Tuning a nanobody against ribosomal protein bS6

A single arginine sits on a strand of the target surface, flanked by greasy side chains and close to a pair of glutamates. It belongs to bS6, a protein of the small ribosomal subunit, here from an unclassified Candidatus Melainabacteria organism. The binder is a nanobody of 125 residues.

The target sequence, which may be one domain of the protein: MQKAPVKNLYEALIIIKPNLSDDDIEKNISQVESAIKNYGGNIVRIEEPVRRKFTHKIKSFKEGYYISFLFNAPPESPNTLKRTLIISDDVLRHVVLRREN

The starting nanobody: QVQLVESGGGSVQAGGSLRLSCAASGTIKFVKNLGWFRQAPGKEREGVAALNTKSGSTYYADSVKGRFTVSLDNAKNTVYLQMNSLKPEDTALYYCAASFYSSVVTINPEYYNYWGQGTQVTVSA

Predicted starting complex, target first:
């Protein structure tokens, strides 16, 4: 019997630029989905994008779209995902947290 | 917030047809999938049909393939379920649901974020 890979439940919250077109917002969501899948994960749920104002400016923006991704992935995936998000021009902030299974 | 309101349910004899409608409103611009689900008394909710709002791709449960057709009117933000050749086994409360998941057209209910109140379909022998 083959040993099953260890996967944990994670939540990734990204904040993207507010002045993106609807198509660009969709492209950003799809890029995160693809990254999670490429790193051995599977999406559980994507929450509705929500536009919210910041307490303090982030990279000269006063607001952004908040998008949450719930997914299962190997333990190394959060660091690999964070690296992908850091270099994205549209992503202002990100947090990846482990959730209870 | 997405609001979904189903209509078009009713009673028909076996072999008949019904068309269900689901009017979507609210923050619908990010909705990627619209789906139809059903639940008969004492049974689990099951997926019936789903449609991707951008590509138009569809997915159907095996039990309804060839009999049911899902479609979308973007101008009215309304998804339809045309149900033909109805059987008593199709009797159920039918729900419309919306999902922001963009990679796959799916009838798995765990991917759906918002749900309507349902419309009853009753098919008599």
């Amino acid at each position: 019997m083959q040993k099953a890979p260890v996967k944990n439940l994670y939540e990734a919250l990204i904040i993207i630029k507010p002045n993106l077109s609807d198509d660009d917002i969709e492209k950003n969501i799809s890029q995160v989905e693809s990254a999670i899948k490429n790193y051995g994960g599977n999406i559980v749920r994507i929450e509705e994008p929500v536009r919210r104002k910041f307490t303090h400016k982030i990279k000269s923006f006063k607001e952004g779209y908040y998008i949450s991704f719930l997914f299962n992935a190997p333990p190394e995936s959060p660091n690999t995902l964070k690296r992908t998000l850091i270099i994205s021009d549209d992503v202002l902030r990100h947090v990846v947290l482990r959730r209870e299974n | 917030q997405v609001q979904l309101v189903e209509s078009g349910g009713g009673s028909v004899q076996a072999g008949g047809s019904l068309r269900l409608s689901c009017a979507a409103s609210g923050t619908i611009k990010f909705v990627k999938n619209l789906g139809w689900f059903r639940q008969a008394p004492g049974k689990e909710r099951e997926g019936v049909a789903a449609l991707n709002t951008k590509s138009g791709s569809t997915y159907y449960a095996d039990s309804v393939k060839g009999r049911f057709t899902v479609s979308l009117d973007n101008a009215k933000n309304t998804v339809y379920l045309q149900m033909n050749s109805l059987k008593p086994e199709d009797t159920a409360l039918y729900y419309c649901a919306a999902s922001f998941y963009s990679s796959v057209v799916t009838i798995n209910p765990e991917y759906y974020n918002y749900w309507g109140q349902g419309t009853q379909v009753t098919v008599s022998a």

Nothing here is measured at the bench: the structures and every change in binding come from computer prediction. Residues are numbered sequentially along each chain, with no antibody numbering scheme.

That arginine is the target's Arg45, in a strand running from Ile43 to Ile46 and followed by a loop of Glu47, Glu48 and Pro49. A neighboring helical surface presents Asp22, Ile25, Glu26, Ser30, Glu33 and Lys37. The nanobody reaches this mostly acidic site mainly through its CDR1 and CDR3 loops. Each step mutates the running best and is compared with it.

What happens when tyrosine 111 in CDR3 goes to threonine? The tyrosine lies against the target's Ile43 and Val44 and hydrogen bonds to the Ile43 backbone. The modelled interaction gets much stronger, and this becomes the running best. Thr111 only grazes the target's Val44 and Arg45, and the binder's Ser103 loses a hydrogen bond to target Glu33. The contacts alone don't explain the gain, though a smaller side chain may let the loop settle more easily against the strand.

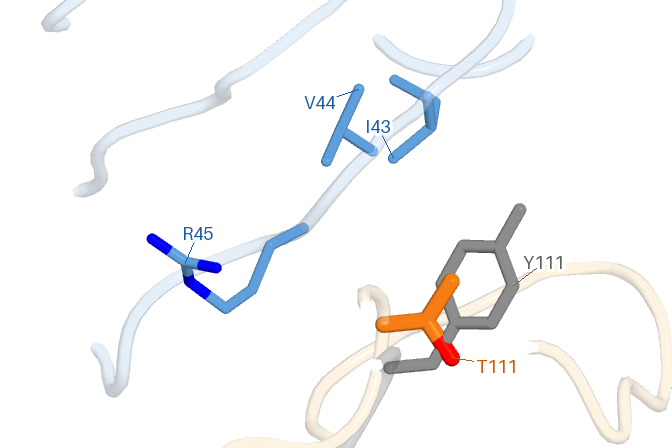
Tyrosine 111 to threonine beside target Ile43, Val44 and Arg45, with the old side chain gray, the new one orange and the target's residues blue. Each close-up shows one of several predicted models, with close polar atoms joined by dashes; the description keeps to bonds found in a majority of the models.

How about asparagine 113 to histidine, also in CDR3? The asparagine rests on the target's Arg45 and hydrogen bonds to both Glu47 and the backbone of Ile46. The mutant is predicted to bind far worse and is dropped. It has no reliable modelled pose, so there are no new contacts to read. A ring may be unable to stand in for the compact amide.

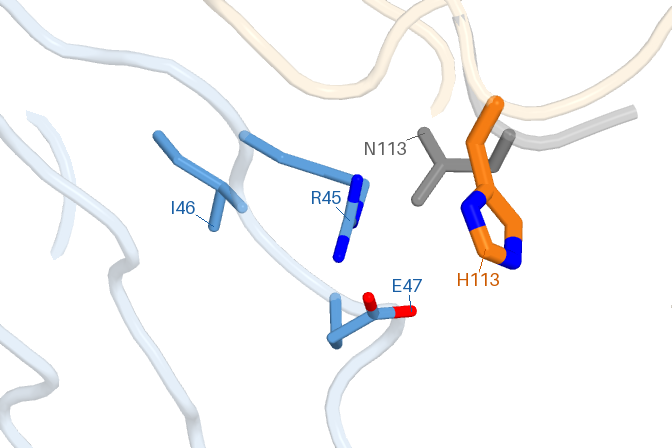
Asparagine 113 to histidine, with target Arg45, Ile46 and Glu47.

What does asparagine 33 to glutamine do? This CDR1 residue has no consistent contact with the target. Predicted binding improves, and the mutation is kept. Gln33 makes no consistent contact either, but the binder's Phe30 now leans on target Glu26, and its Ser103 regains the hydrogen bond to target Glu33. The effect is probably indirect, perhaps through how the loops sit.

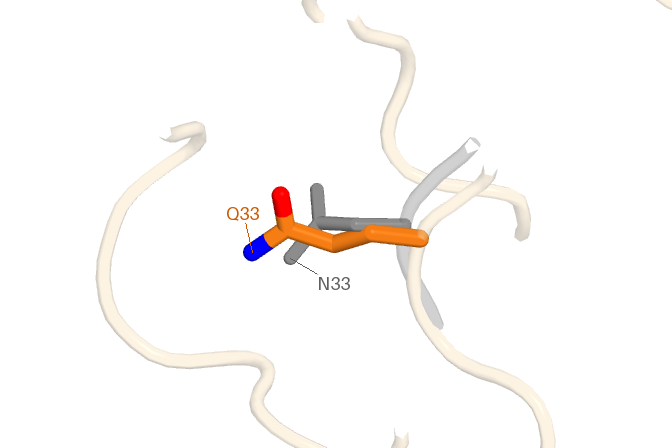
Asparagine 33 to glutamine, with no target residue near enough to draw.

What comes of changing phenylalanine 100 to leucine? This CDR3 ring spreads across the target's Ile46, Glu47, Glu48 and Pro49. The modelled interaction gets weaker, so the phenylalanine stays. Leucine reaches only Ile46. The binder's Ser102 and Ser103 pick up contacts with the target helix, while its Phe30 leaves Glu26. A broad, flat ring seems to cover the target's loop in a way that a shorter, branched side chain cannot.

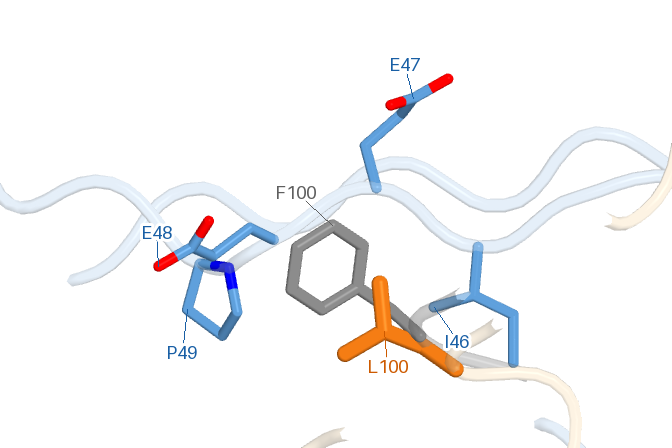
Phenylalanine 100 to leucine, with target Ile46, Glu47, Glu48 and Pro49.

And next door, tyrosine 101 to asparagine? The tyrosine sits against the target's Ile43 and Ile46. Predicted binding is about the same, and the running best stands. Asn101 still touches Ile46 and adds a hydrogen bond to its backbone, while the binder's Ser102 gains a backbone hydrogen bond to target Glu33. These might offset the lost contact with Ile43, or the ring might contribute little in the first place.

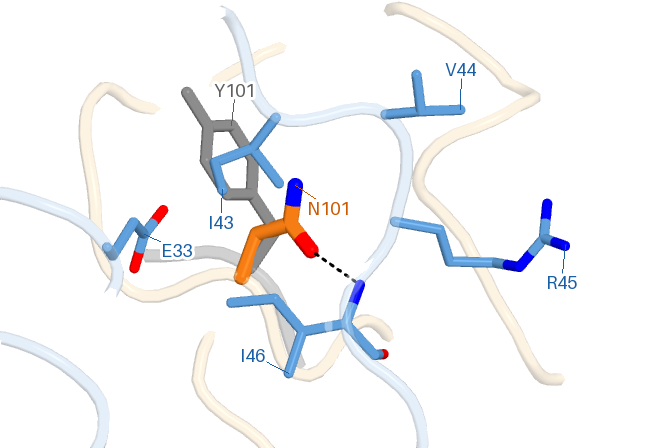
Tyrosine 101 to asparagine, with target Glu33, Ile43, Val44, Arg45 and Ile46.

What if the same position goes from tyrosine 101 to glycine, removing the side chain that meets those two isoleucines? The modelled interaction again holds level, and the tyrosine remains. Glycine just brushes the target's Glu33 and Ile46, and the binder's Tyr114 stops resting on target Glu48. Taken together, the two substitutions suggest that the interface depends little on this ring.

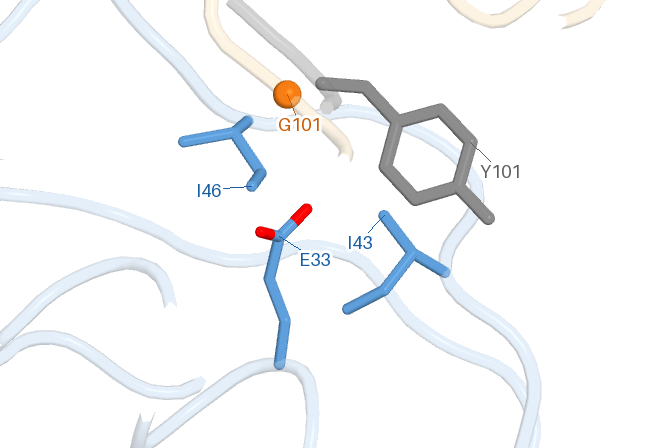
Tyrosine 101 to glycine, with target Glu33, Ile43 and Ile46.

What about lysine 32 to arginine, tyrosine 101 to valine and valine 104 to aspartate, all at once? The CDR1 lysine lies against target Glu26 and forms a salt bridge with it, the tyrosine touches Ile43 and Ile46, and the CDR3 valine has no lasting contact. This design is predicted to bind better, and all three mutations carry forward.

Arg32 keeps both contacts with Glu26, Val101 nestles against the target's Ile43, Arg45 and Ile46, and Asp104 pairs with target Lys37. The binder's Thr111 now hydrogen bonds to the backbone of target Val44, and its Ser102 bonds through its own backbone to Glu33, although its Gln1 and Phe30 each give up a contact. The new charge pair and closer fit along the strand are plausible contributors, but no single mutation can be credited.

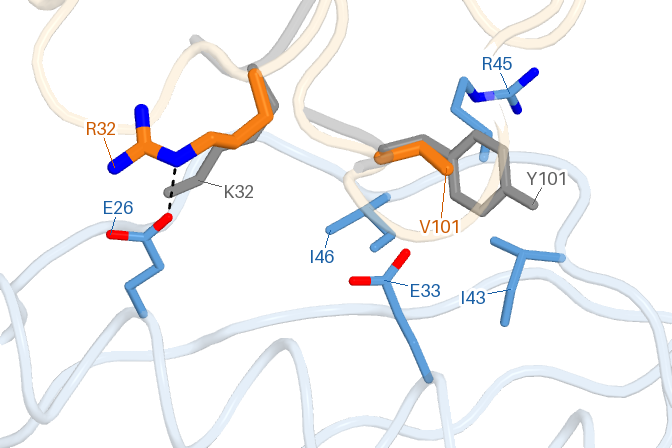
Tyrosine 101 to valine and lysine 32 to arginine, with target Glu26, Glu33, Ile43, Arg45 and Ile46.

In this new setting, what does threonine 111 to tyrosine do? It restores the starting residue in place of a threonine bonded to the target's Val44 backbone. The modelled interaction gets much weaker, and threonine is retained. Tyr111 hydrogen bonds to the target's Asn42 and the Ile43 backbone and lies against Ile43 and Val44. Elsewhere, the binder's Phe100 loses target Pro49, and its Ser103 loses a hydrogen bond to Glu33. Threonine has now beaten tyrosine in two backgrounds, which suggests that the ring makes its local contacts at a cost to the rest of CDR3.

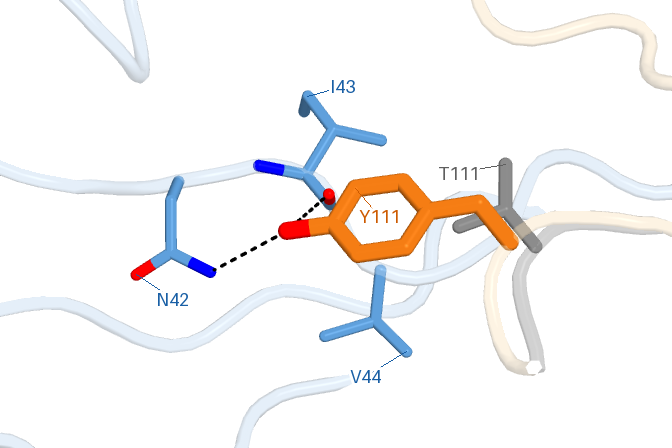
Threonine 111 to tyrosine, with target Asn42, Ile43 and Val44.

How does aspartate 104 to glycine fare? The aspartate forms the salt bridge with the target's Lys37. Predicted binding hardly moves, and Asp104 stays. Glycine has no steady contact, so the bridge appears dispensable. Exposed charge pairs often add little, because water already satisfies both partners well.

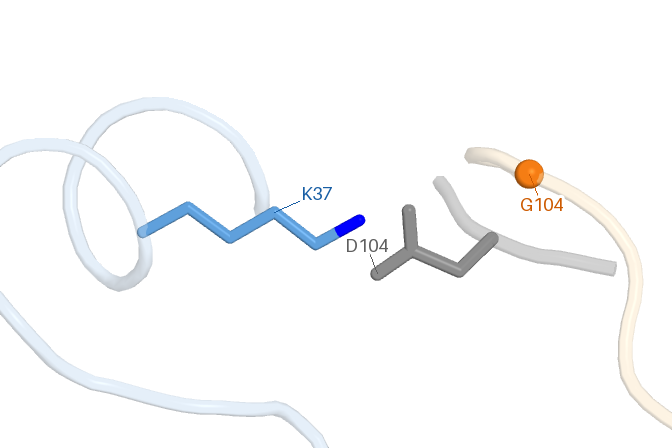
Aspartate 104 to glycine, with target Lys37.

What follows from shortening glutamate 110 to aspartate? This CDR3 glutamate leans on the target's Val44 and makes a backbone hydrogen bond to Arg45. The modelled interaction is essentially unchanged, and so is the running best. Asp110 keeps the hydrogen bond but no longer reaches Val44, while the binder's Phe30 returns to target Glu26. A bond made through the backbone probably cares little about side chain length.

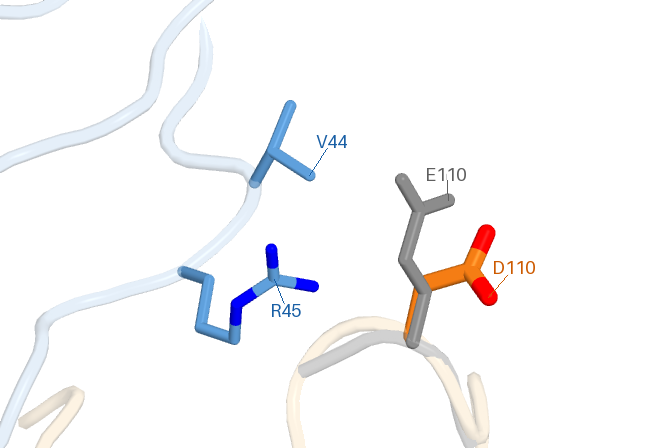
Glutamate 110 to aspartate, with target Val44 and Arg45.

What is the joint effect of arginine 32 to histidine, asparagine 113 to glutamine and tyrosine 114 to serine? The arginine pairs with target Glu26, the asparagine touches Arg45 and bonds to Ile46 and Glu47, and the CDR3 tyrosine both rests on Glu48 and hydrogen bonds to it. The combination is predicted to bind much worse and is set aside. His32 touches Glu26 without a salt bridge, Gln113 keeps only the Arg45 contact, and Ser114 has no dependable contact at all. Losing so many polar links is a likely cause, but the blame cannot be divided among the three.

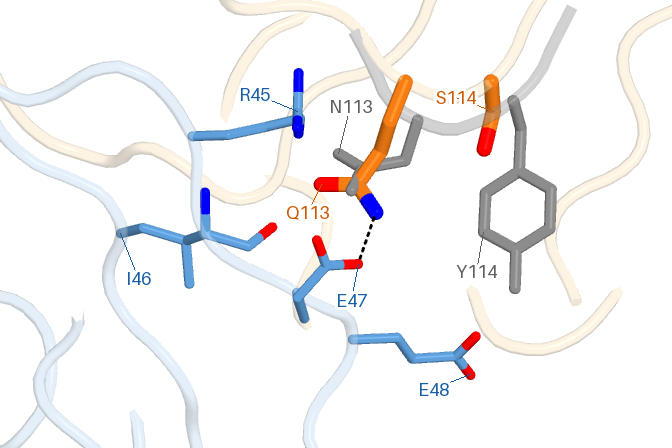
Asparagine 113 to glutamine and tyrosine 114 to serine, with target Arg45, Ile46, Glu47 and Glu48.

What about arginine 32 to asparagine on its own? This takes the positive charge out of the salt bridge with target Glu26. Predicted binding stays about level, and arginine keeps its place. Asn32 hydrogen bonds to Glu26 instead, and the binder's Gln1 recovers a backbone hydrogen bond to target Glu48. A neutral polar partner seems sufficient here, perhaps because the binder's Lys54 in CDR2 also pairs with Glu26.

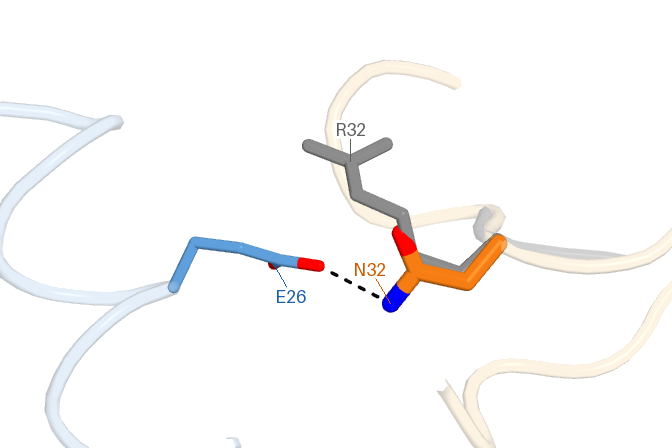
Arginine 32 to asparagine, with target Glu26.

Where does asparagine 113 to methionine lead? The amide being replaced lies on the target's Arg45 and bonds to Glu47 and the Ile46 backbone. The modelled interaction weakens, and the mutation is discarded. Methionine lies against Arg45 and Glu47 but makes neither hydrogen bond, and the binder's Thr111 trades its bond to the Val44 backbone for simple contact. Along with the histidine result, this points to a spot that needs a short amide. Glutamine also missed both bonds, though it came with other mutations.

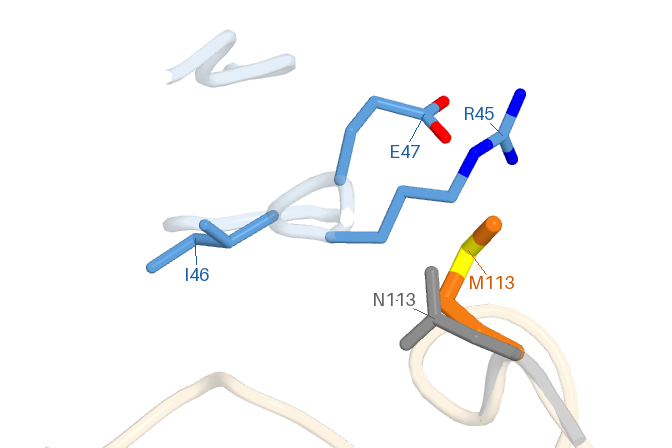
Asparagine 113 to methionine, with target Arg45, Ile46 and Glu47.

What happens with threonine 27 to aspartate in CDR1? The threonine hydrogen bonds to the target's Glu48. There is no real change in predicted binding, and Thr27 remains. Asp27 puts a negative charge close to Glu48, while the binder's Gln1 gains a backbone hydrogen bond to that glutamate. One might expect repulsion to hurt, and the contacts don't settle why it does not.

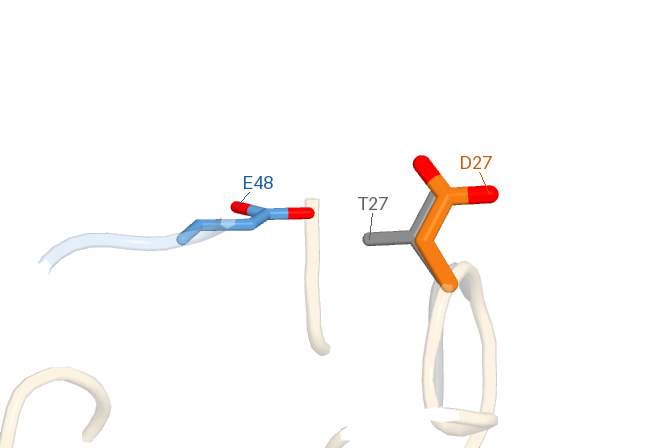
Threonine 27 to aspartate, with target Glu48.

How does CDR3 respond to aspartate 104 to tryptophan, threonine 111 to isoleucine and tyrosine 114 to lysine together? The old residues hold the target's Lys37, Val44 backbone and Glu48, respectively. Predicted binding falls sharply, and none of the three is kept. Trp104 lies against Lys37, Ile111 only skims Ile43, Val44 and Arg45, and Lys114 forms a salt bridge with Glu48. The binder's Phe30 also loses target Asp22. Extra bulk without a hydroxyl at 111 could be at fault, as could the missing ring at 114 or the large one at 104, but this step cannot separate them.

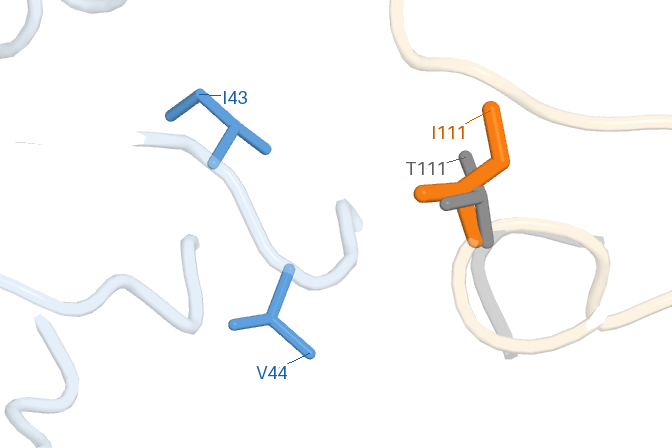
Threonine 111 to isoleucine, with target Ile43 and Val44.

What does phenylalanine 30 to leucine do? This CDR1 ring touches the target's Asp22, Ile25 and Pro49. The design is predicted to bind about as well as before, so the running best is unchanged. Leucine keeps all three contacts and adds Glu26. The binder's Gln1 gains a backbone hydrogen bond to target Glu48, while its Phe100 loses Glu47. Unlike position 100, this spot seems content with a hydrophobic side chain that is not aromatic.

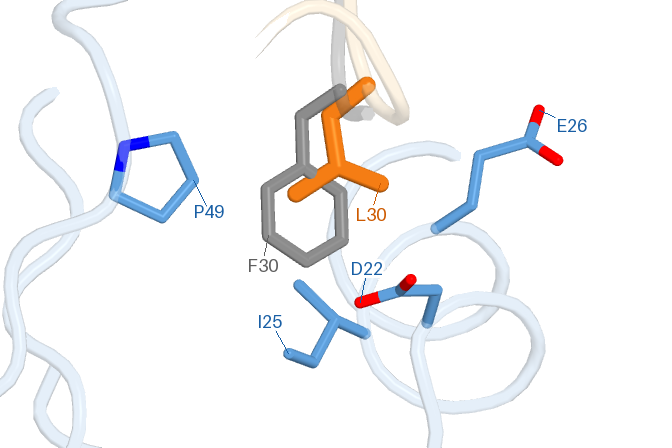
Phenylalanine 30 to leucine, with target Asp22, Ile25, Glu26 and Pro49.

The best design overall carries five mutations: lysine 32 to arginine, asparagine 33 to glutamine, tyrosine 101 to valine, valine 104 to aspartate and tyrosine 111 to threonine. It is predicted to bind far better than the starting nanobody, with a confidently modelled interface.

Its sequence: QVQLVESGGGSVQAGGSLRLSCAASGTIKFVRQLGWFRQAPGKEREGVAALNTKSGSTYYADSVKGRFTVSLDNAKNTVYLQMNSLKPEDTALYYCAASFVSSDVTINPETYNYWGQGTQVTVSA

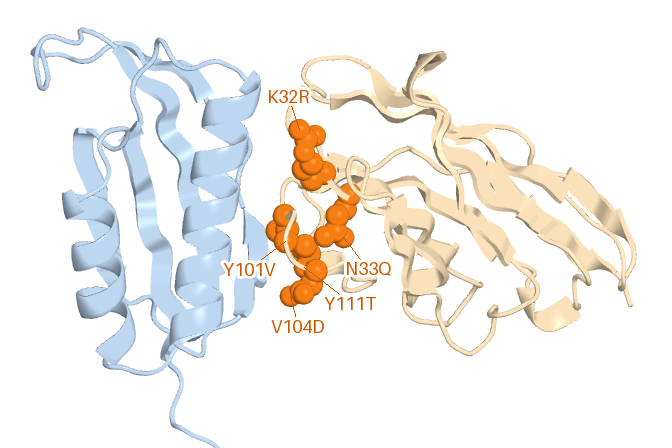
The whole final complex, with the target pale blue, the binder pale orange and the side chains that differ from the start shown as orange spheres.

For this target, the predictions favor a CDR3 that fits closely along the strand and loop from Ile43 to Pro49. Three binder positions stand out: a small threonine at 111 beside the target's Val44 backbone, an asparagine at 113 bonding to its Ile46 backbone and Glu47, and a phenylalanine at 100 covering Ile46 through Pro49. Glutamine is favored over asparagine at binder position 33, apparently indirectly. Tyr114 on target Glu48 is prudent to keep, although it was never changed alone.

The predictions are more relaxed elsewhere on the binder. Position 30 takes either hydrophobic residue tried, position 32 accepts a neutral hydrogen bond donor facing target Glu26, and positions 27, 101, 104 and 110 each tolerate a change. What they disfavor is tyrosine at 111, longer or bulkier replacements at 113, and trading the ring at 100 for leucine.